Student: A lysine flanked by glycines sits in a loop of the RNA-binding protein KhpA. How does an antibody Fv grip that site?
The target is: MAINYDVLIKNMVTPLVLHPEDVLVKTLADDGNELAIQVLVHEDDLGRVIGKGGKIASAIRTIVYAGASKEGKHVRIDIDAF
The starting Fv is: VH: EVKLVESGGGLGQPGGSLRLSCATSGFKYGGLDDNWARQPPGKALEWLGFILKIWGIETTEYSASVKGRFTISRDNSQGILYLQMNTLRAEDSATYYCARDWFDYREYWGQGTSVTVSS VL: DVLMTQTPLSLPVSLGDQASISCRFSQSLLYKYPPPFLEWYLQKSGQSPKLLIYKISSRASGVPDRFSGSGSGTDFTLKISRVEAEDLGVYYCFQGLDDRFTFGGGTKLEIK

Predicted starting complex, target first:
């Protein structure tokens, strides 16, 4: 059963932000083995999603990379603000 | 009133163990990101590790100096943060602090508890 | 591993002087997805550390505007535009990269 990474990441980020309507997750590149995904949030929410020392962004990656490893994929996640 | 209070410090022996506690109170929400740090007498602060729990997943990380010897845990129902210190060394002698990071970049530190490891 | 160097170790000043404290890293803190995490702390004698600056340049609640942080890449600076007696103590830079956090060696701000 394939993981929908856009939905997974959006579901992880949305509860953390003040502006859930501005959360955008999109796949920038997908060659079957490697995925590049961009996460965009409201500028006031970037700090919430990144976390102190990048801890929350790192936690997001840990979860996503565990799922990706089971599918033999490498995922790169870029988190930025509009 | 928000407060963090460390306890459990004292004398330890090399190769022995100590468990430090950090009681938290006055927080409107449970802890998200809790940390331990230490400061040997007359020396710089040293970060030791954190415990982070979100989405039902608990993540810990440790500095190289203590990884494998120290363990951070947390009882969220009681609001107590723990540092289990095993295989103590003389260089572990320090004042130990707990700290909690809040969502709005507010940060809270305890007063510290002293640990002395005799050689 | 990222090597972190804080300078100077001791900074003697007169009240009213401008003070500048540097934190330098062996690798760039420019990370692709978050801005680099960098904070500045003040620890007064007998007290716990207190956060002054977060996210390189943002002042924590209650911190006077005479404190400013700046920098990018490998080089970061805390400036105090007019040192007051309450500013004396030991300053630390603090950074996190890949869930590893490190304090600088400290800078003691003291009266000449």
């Amino acid at each position: 059963m394939a993981i929908n990474y856009d939905v997974l990441i959006k579901n992880m980020v949305t509860p953390l932000v003040l502006h859930p309507e501005d959360v955008l997750v999109k796949t920038l590149a997908d060659d079957g083995n490697e995925l590049a995904i961009q996460v965009l949030v409201h500028e006031d929410d970037l700090g919430r999603v990144i976390g102190k020392g990048g801890k929350i962004a790192s936690a997001i990656r840990t979860i996503v990379y565990a799922g990706a490893s089971k599918e033999g994929k490498h995922v790169r996640i870029d988190i930025d603000a509009f | 009133e928000v407060k963090l209070v460390e306890s459990g410090g004292g004398l330890g022996q090399p190769g022995g163990s100590l468990r430090l506690s950090c009681a938290t109170s006055g927080f409107k929400y449970g802890g998200l990101d809790d940390n331990w740090a230490r400061q040997p007498p007359g020396k710089a602060l040293e970060w030791l590790g954190f415990i982070l729990k979100i989405w039902g997943i608990e993540t810990t990380e440790y500095s190289a100096s203590v990884k494998g010897r120290f363990t951070i845990s947390r009882d969220n129902s009681q609001g107590i943060l723990y540092l289990q210190m095993n295989t103590l060394r003389a260089e572990d002698s320090a004042t130990y602090y707990c700290a909690r990071d809040w969502f709005d970049y507010r940060e809270y530190w305890g007063q510290g508890t002293s640990v002395t490891v005799s050689s | 591993d990222v090597l972190m160097t804080q300078t100077p170790l001791s900074l003697p000043v007169s009240l009213g002087d401008q003070a500048s404290i540097s934190c330098r890293f062996s690798q760039s803190l420019l990370y692709k997805y978050p801005p680099p995490f960098l904070e500045w702390y003040l620890q007064k004698s007998g007290q716990s550390p207190k956060l002054l600056i977060y996210k390189i340049s943002s002042r924590a609640s209650g911190v006077p505007d005479r404190f400013s942080g700046s920098g990018s890449g490998t080089d970061f600076t805390l400036k105090i535009s007019r040192v007051e007696a309450e500013d004396l103590g030991v300053y630390y830079c603090f950074q996190g990269l890949d869930d590893r956090f490190t304090f600088g060696g400290g800078t003691k701000l003291e009266i000449k």

Tutor: That is Lys52, numbering sequentially along each chain, with no antibody scheme. Heavy Asp101, heavy Glu107 and light Glu39 form salt bridges to it. Nearby, heavy Trp55 lies against a hydrophobic helical patch on the target. All structures and binding outcomes here are computed from models, not measured. Each variant is compared with the template, the best design so far.

Student: What happens with heavy D33E, light F37Y and light F101P?

Tutor: Predicted affinity falls, with no reliable pose. Heavy Asp33 pairs with target Lys55 in the template, and the two phenylalanines cover the Lys52 loop. Proline offers less surface, but the swaps cannot be separated.

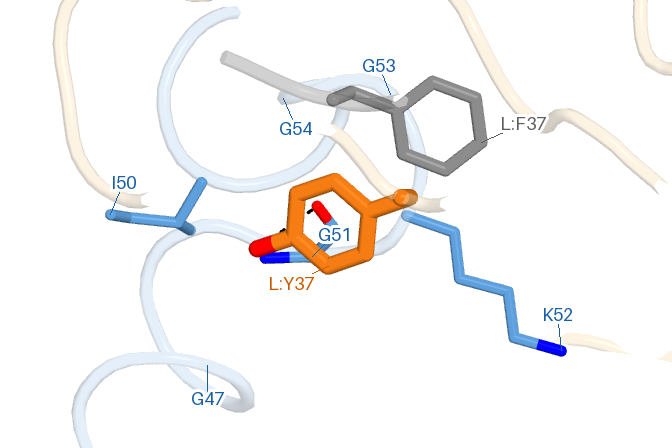
Light F37Y near target Lys52 and Gly53, with old side chain gray, new orange and target blue. Here and below, any dashes link polar atoms that lie close in one sampled model; the text follows the consensus of the predictions, so the two can differ.

Student: And heavy L32A and F50L with light E39D and F101M?

Tutor: The calculation disfavors them and finds no convincing complex. Two rings leave target Lys55, and the shorter aspartate may struggle to reach target Lys52.

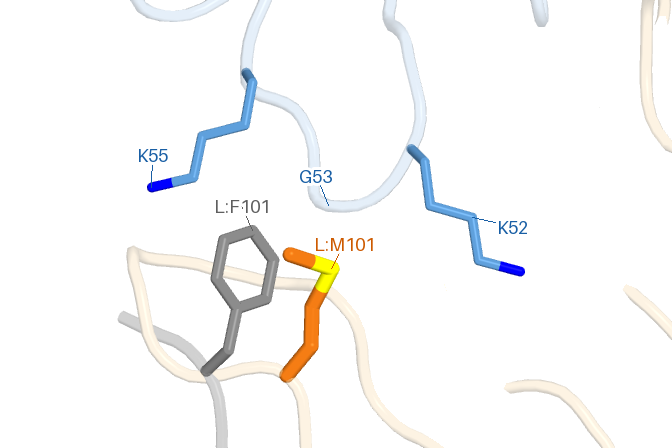
Light F101M beside target Lys52, Gly53 and Lys55.

Student: What about heavy D104N with light D99T?

Tutor: That is predicted to be neutral. A salt bridge to target Arg48 and a hydrogen bond to target Ser58 fade to glancing contacts, suggesting neither is essential.

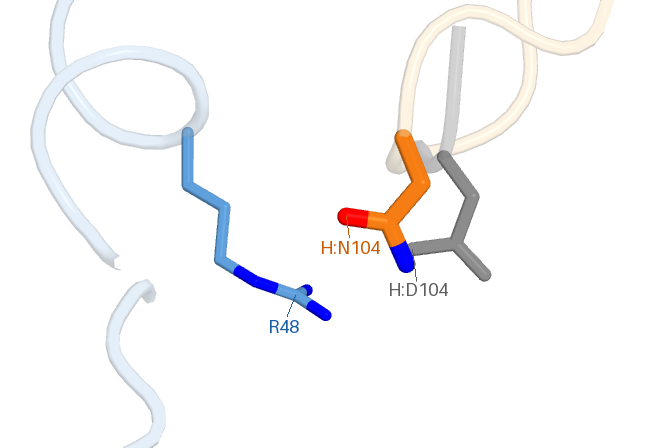
Heavy D104N beside target Arg48.

Student: Light F37Y with light G96Q?

Tutor: Predicted affinity decreases, and the pose is uncertain. Light Gly96 grazes target Gly53 in the template, so a side chain might crowd that loop.

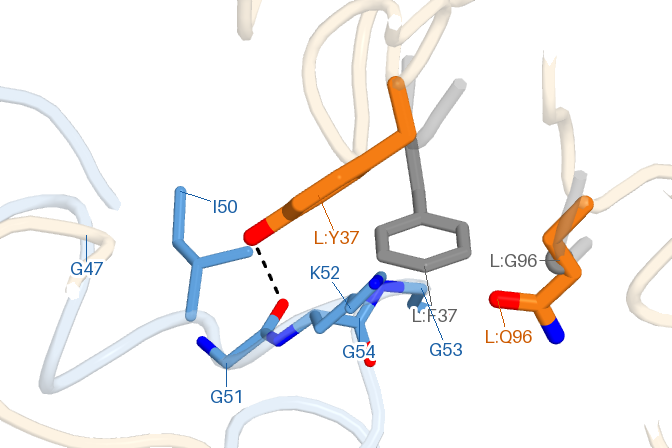
Light F37Y and G96Q along target Gly51, Lys52 and Gly53.

Student: Heavy D104S and Y105F with light D98T?

Tutor: Predicted affinity rises, making this the template. Heavy Ser104 gives up the bridge to target Arg48, while heavy Phe105 trades the tyrosine's backbone hydrogen bond with Gly47 for a place against Arg48. Light Thr98 merely brushes Gly53. Heavy Ile57 gains target Ala59 and Thr62, though heavy Trp55 loses its hydrogen bond to Met12. Better packing may outweigh the lost polar bonds.

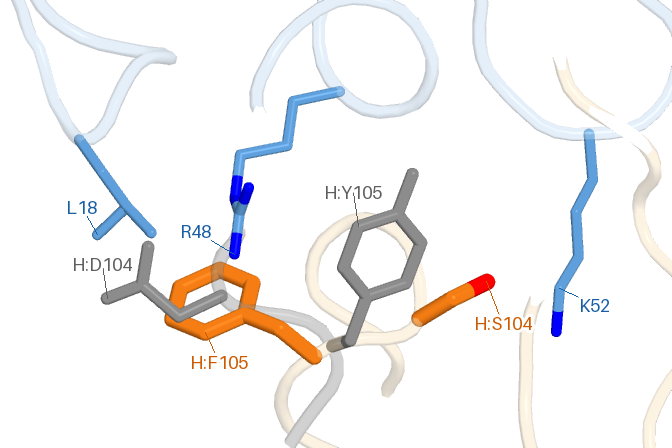
Heavy Y105F and D104S near target Leu18, Arg48 and Lys52.

Student: How about heavy L52A with light F37Y?

Tutor: The pair is predicted to be strongly deleterious, with no dependable pose. Heavy Leu52 rests against target Lys55 and Ile56, which alanine probably cannot reach.

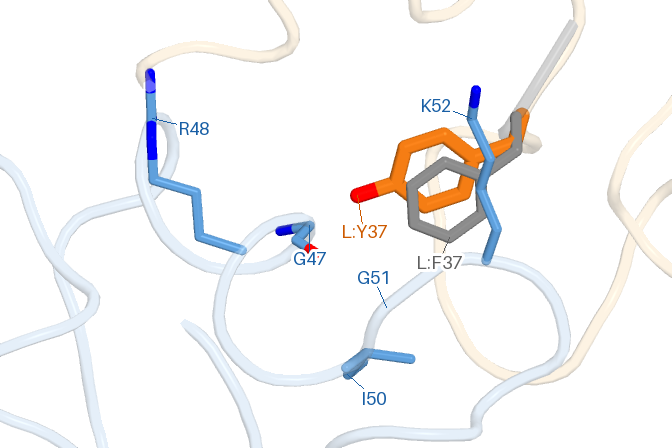
Light F37Y near target Gly47, Gly51 and Lys52.

Student: Heavy I57V with light Y33T and G96R?

Tutor: Predicted affinity falls sharply, and no clear pose emerges. Two swaps shrink side chains lying on target Ile63 and Ile50. The third puts arginine where light Gly96 hydrogen-bonds to target Gly53, backbone to backbone.

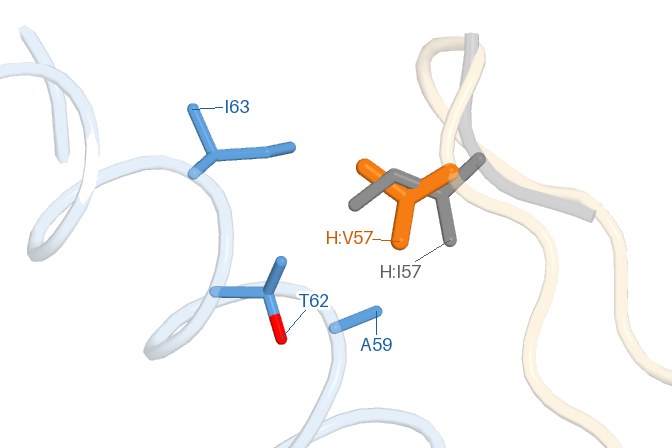
Heavy I57V beside target Ala59, Thr62 and Ile63.

Student: Heavy S104T with light G96M?

Tutor: These are strongly disfavored by the calculation, again without a trustworthy pose. Heavy Ser104 hardly meets the target, so I suspect the methionine, which may block the close backbone approach to Gly53.

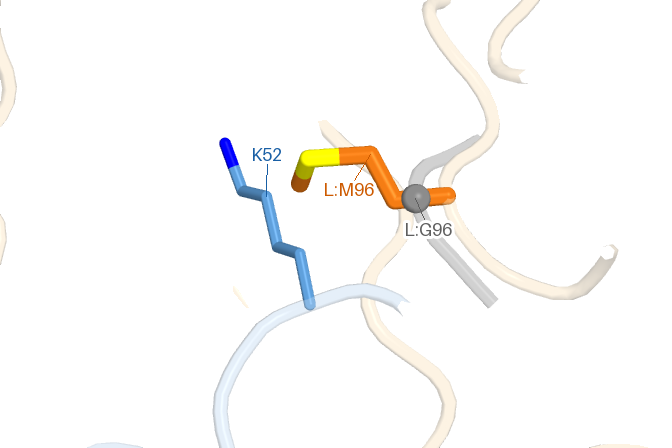
Light G96M beside target Lys52.

Student: What do heavy I57V and F105W with light F37D do?

Tutor: Predicted affinity decreases, and the binder shifts. Heavy Val57 loses the helix contacts isoleucine made, and heavy Trp105 sits by target Leu46 and Gly47 instead of Arg48. Light Asp37 hydrogen-bonds to the Gly53 backbone, perhaps a poor exchange for a ring covering the loop. Heavy Asp101 also loses its bridge to Lys52.

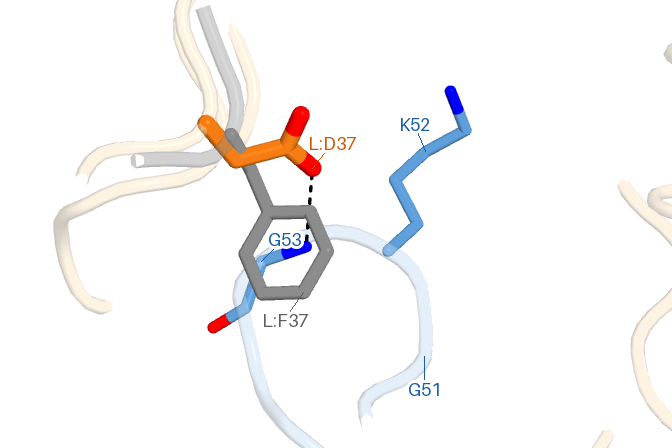
Light F37D beside target Gly51, Lys52 and Gly53.

Student: Heavy L52I and S104P with light P34M and E39D?

Tutor: A large fall in predicted affinity follows, with no settled pose. The swaps reshape contacts with target Lys55, Ile56 and Leu46 and shorten an acid serving Lys52. Any could be responsible.

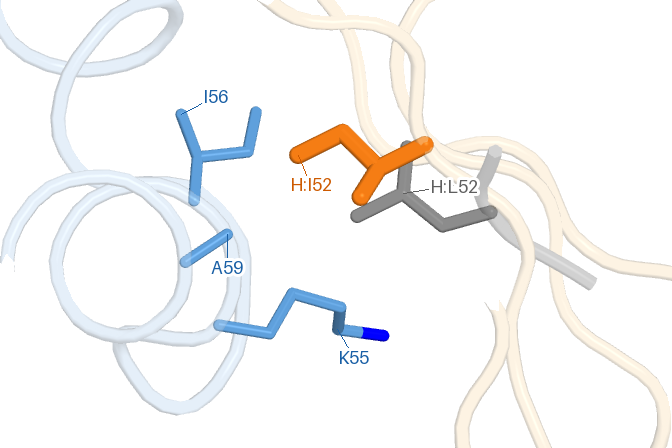
Heavy L52I near target Lys55, Ile56 and Ala59.

Student: Heavy W55F with light D99K?

Tutor: This variant is favored by the calculation and becomes the template. Heavy Phe55 keeps target Met12, Ala59, Ile60 and Ile63 but lets go of Leu16. With the tryptophan's hydrogen bond already gone, a smaller nonpolar ring may suffice. Light residue 99 has no steady contact before or after, so the contacts do not reveal which swap helps.

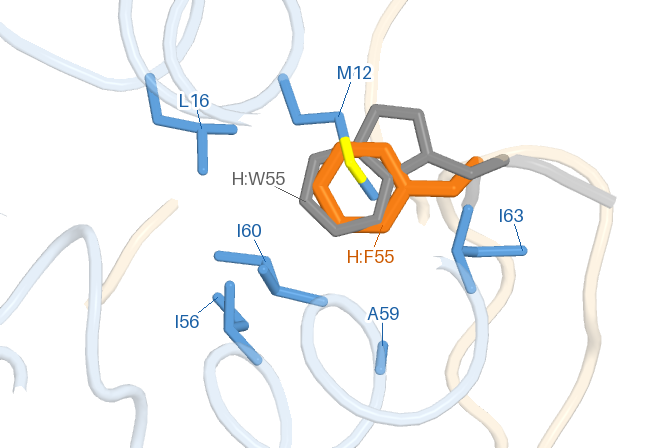
Heavy W55F among target Met12, Leu16, Ala59, Ile60 and Ile63.

Student: Light P35G, E39R, F94Y and L97D?

Tutor: Predicted affinity decreases steeply, leaving no credible pose. Arginine replaces an acid paired with target Lys52, inviting repulsion, and glycine removes the proline ring from target Leu46, Gly47 and Ile50.

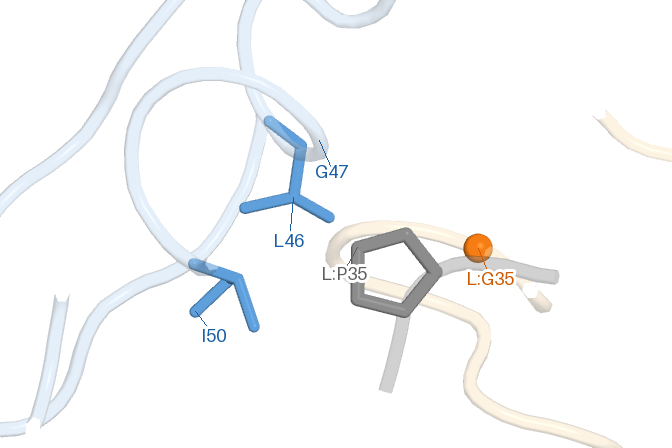
Light P35G beside target Leu46, Gly47 and Ile50.

Student: Heavy K28P and L52F with light Y33H?

Tutor: The set is predicted to be deleterious. Heavy residue 28 stays off the target, and heavy Phe52 adds a contact with Ile56. Light His33 hydrogen-bonds to target Asp80 instead of the Ile79 backbone. However, heavy Phe55 loses Ile63 and heavy Phe103 loses Arg48, which may outweigh those gains.

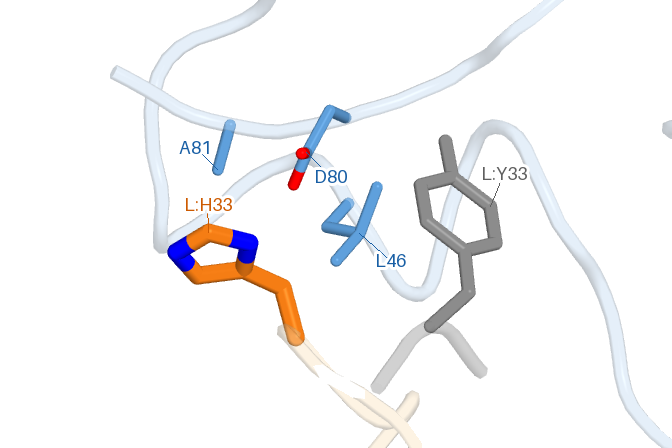
Light Y33H near target Leu46 and Asp80.

Student: Heavy D101T and F103M with light L97N?

Tutor: The calculation strongly disfavors this variant and cannot place it reliably. Threonine cannot replace the salt bridge from heavy Asp101 to target Lys52, a plausible cause, though the ring against Leu16 and Arg48 goes too.

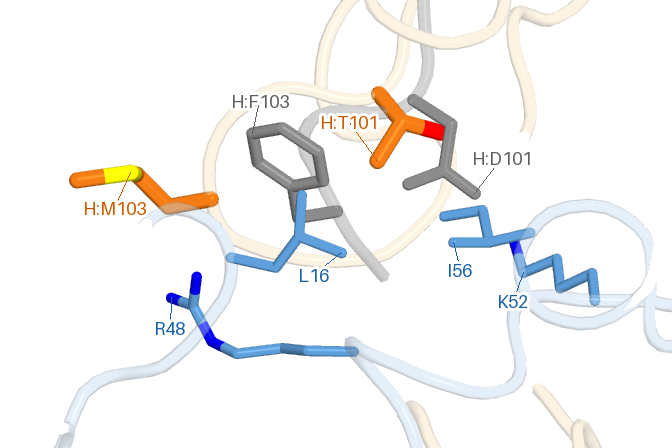
Heavy F103M and D101T near target Leu16, Arg48 and Lys52.

Student: Heavy F50Y with light Y33A and F37Y?

Tutor: Predicted affinity falls. Heavy Tyr50 still meets target Lys55, and light Tyr37 keeps its loop contacts while adding a hydrogen bond to the Gly47 backbone. Light Ala33 loses the bond to target Ile79, perhaps the greater cost.

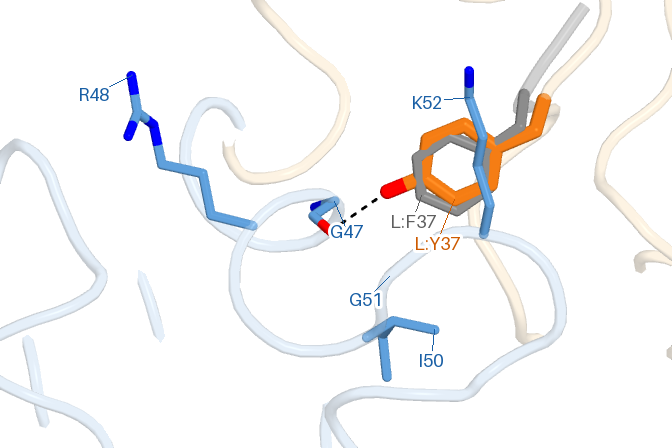
Light F37Y beside target Gly47, Gly51 and Lys52.

Student: Heavy F50Y, L52I and F105L with light G96Y?

Tutor: They are predicted to be highly deleterious, and the pose is unresolved. Contacts with target Lys55, Leu18 and Arg48 are all at stake, and a bulky ring replaces the glycine bonded to Gly53. Crowding there could fit every swap seen at light 96, though none comes alone.

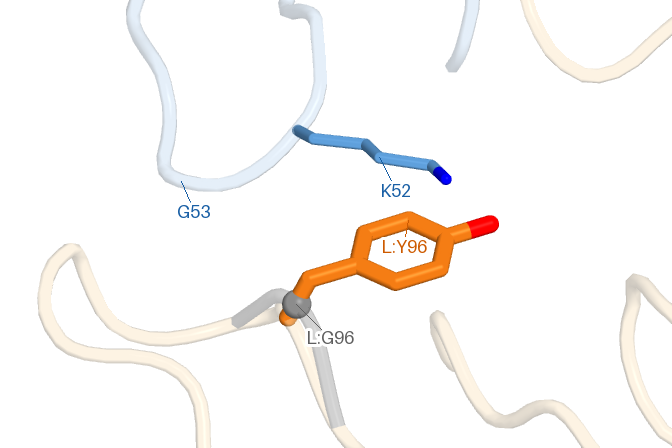
Light G96Y beside target Lys52 and Gly53.

Student: Heavy F103L with light P35H, P36L and L97A?

Tutor: Predicted affinity increases, giving a new template. Light Leu36 takes over target Leu46, Gly47 and Ile50 from residue 35, whose histidine makes no steady contact. Light Lys32 gains a salt bridge to target Asp80, and light Phe37 reaches Ile50. Heavy Leu103 only skims Leu16 and Arg48, and light Ala97 still grazes Gly53. Removing two prolines may let the light-chain loop fit better, but no swap is isolated.

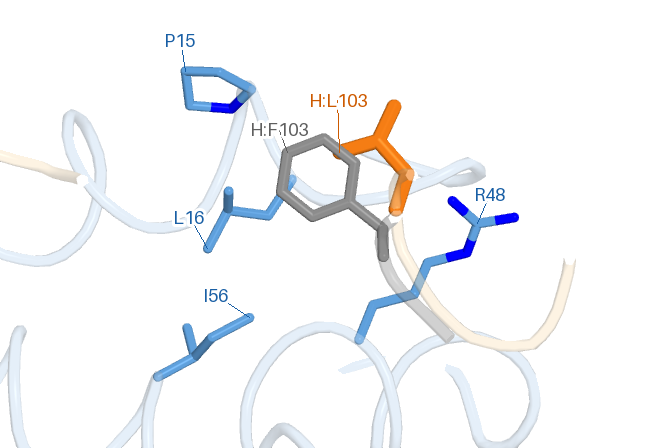
Heavy F103L near target Pro15, Leu16 and Arg48.

Student: Which design is best overall?

Tutor: That last variant. It carries heavy W55F, F103L, D104S and Y105F with light P35H, P36L, L97A, D98T and D99K. Its predicted affinity is far above the start's, with moderate confidence in the interface.
Its sequence is: VH: EVKLVESGGGLGQPGGSLRLSCATSGFKYGGLDDNWARQPPGKALEWLGFILKIFGIETTEYSASVKGRFTISRDNSQGILYLQMNTLRAEDSATYYCARDWLSFREYWGQGTSVTVSS VL: DVLMTQTPLSLPVSLGDQASISCRFSQSLLYKYPHLFLEWYLQKSGQSPKLLIYKISSRASGVPDRFSGSGSGTDFTLKISRVEAEDLGVYYCFQGATKRFTFGGGTKLEIK

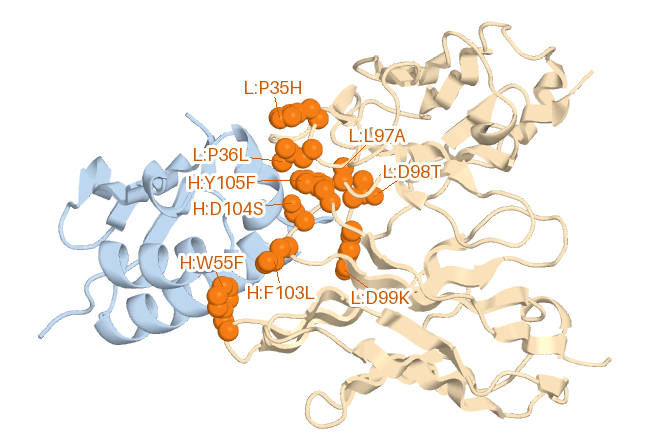
The final complex, target pale blue and binder pale orange, with side chains that differ from the start as orange spheres.

Student: So what does this target want?

Tutor: The predictions favor acids around its lysines: heavy Asp101, heavy Glu107 and light Glu39 for Lys52, and heavy Asp33 for Lys55. Light Phe37, Phe94 and Phe101 and heavy Phe50 and Leu52 supply nonpolar surface for those lysines, while light Gly96 bonds to the Gly53 backbone.

They also favor hydrophobic side chains on the helices: heavy Phe55 and Ile57 around target Ala59 and Ile63, and light Tyr33 and Leu36 over Leu46 and Ile50. At the edges, light Lys32 pairs with target Asp78 and Asp80, and light Lys55 with Asp44. An acid for Arg48 seems dispensable.

Since the swaps come in groups, the cautions are inferences. The predictions argue against adding a side chain at light 96, shortening, neutralizing or reversing the acids at Lys52, and replacing heavy Leu52, heavy Ile57, light Tyr33 or light Phe37.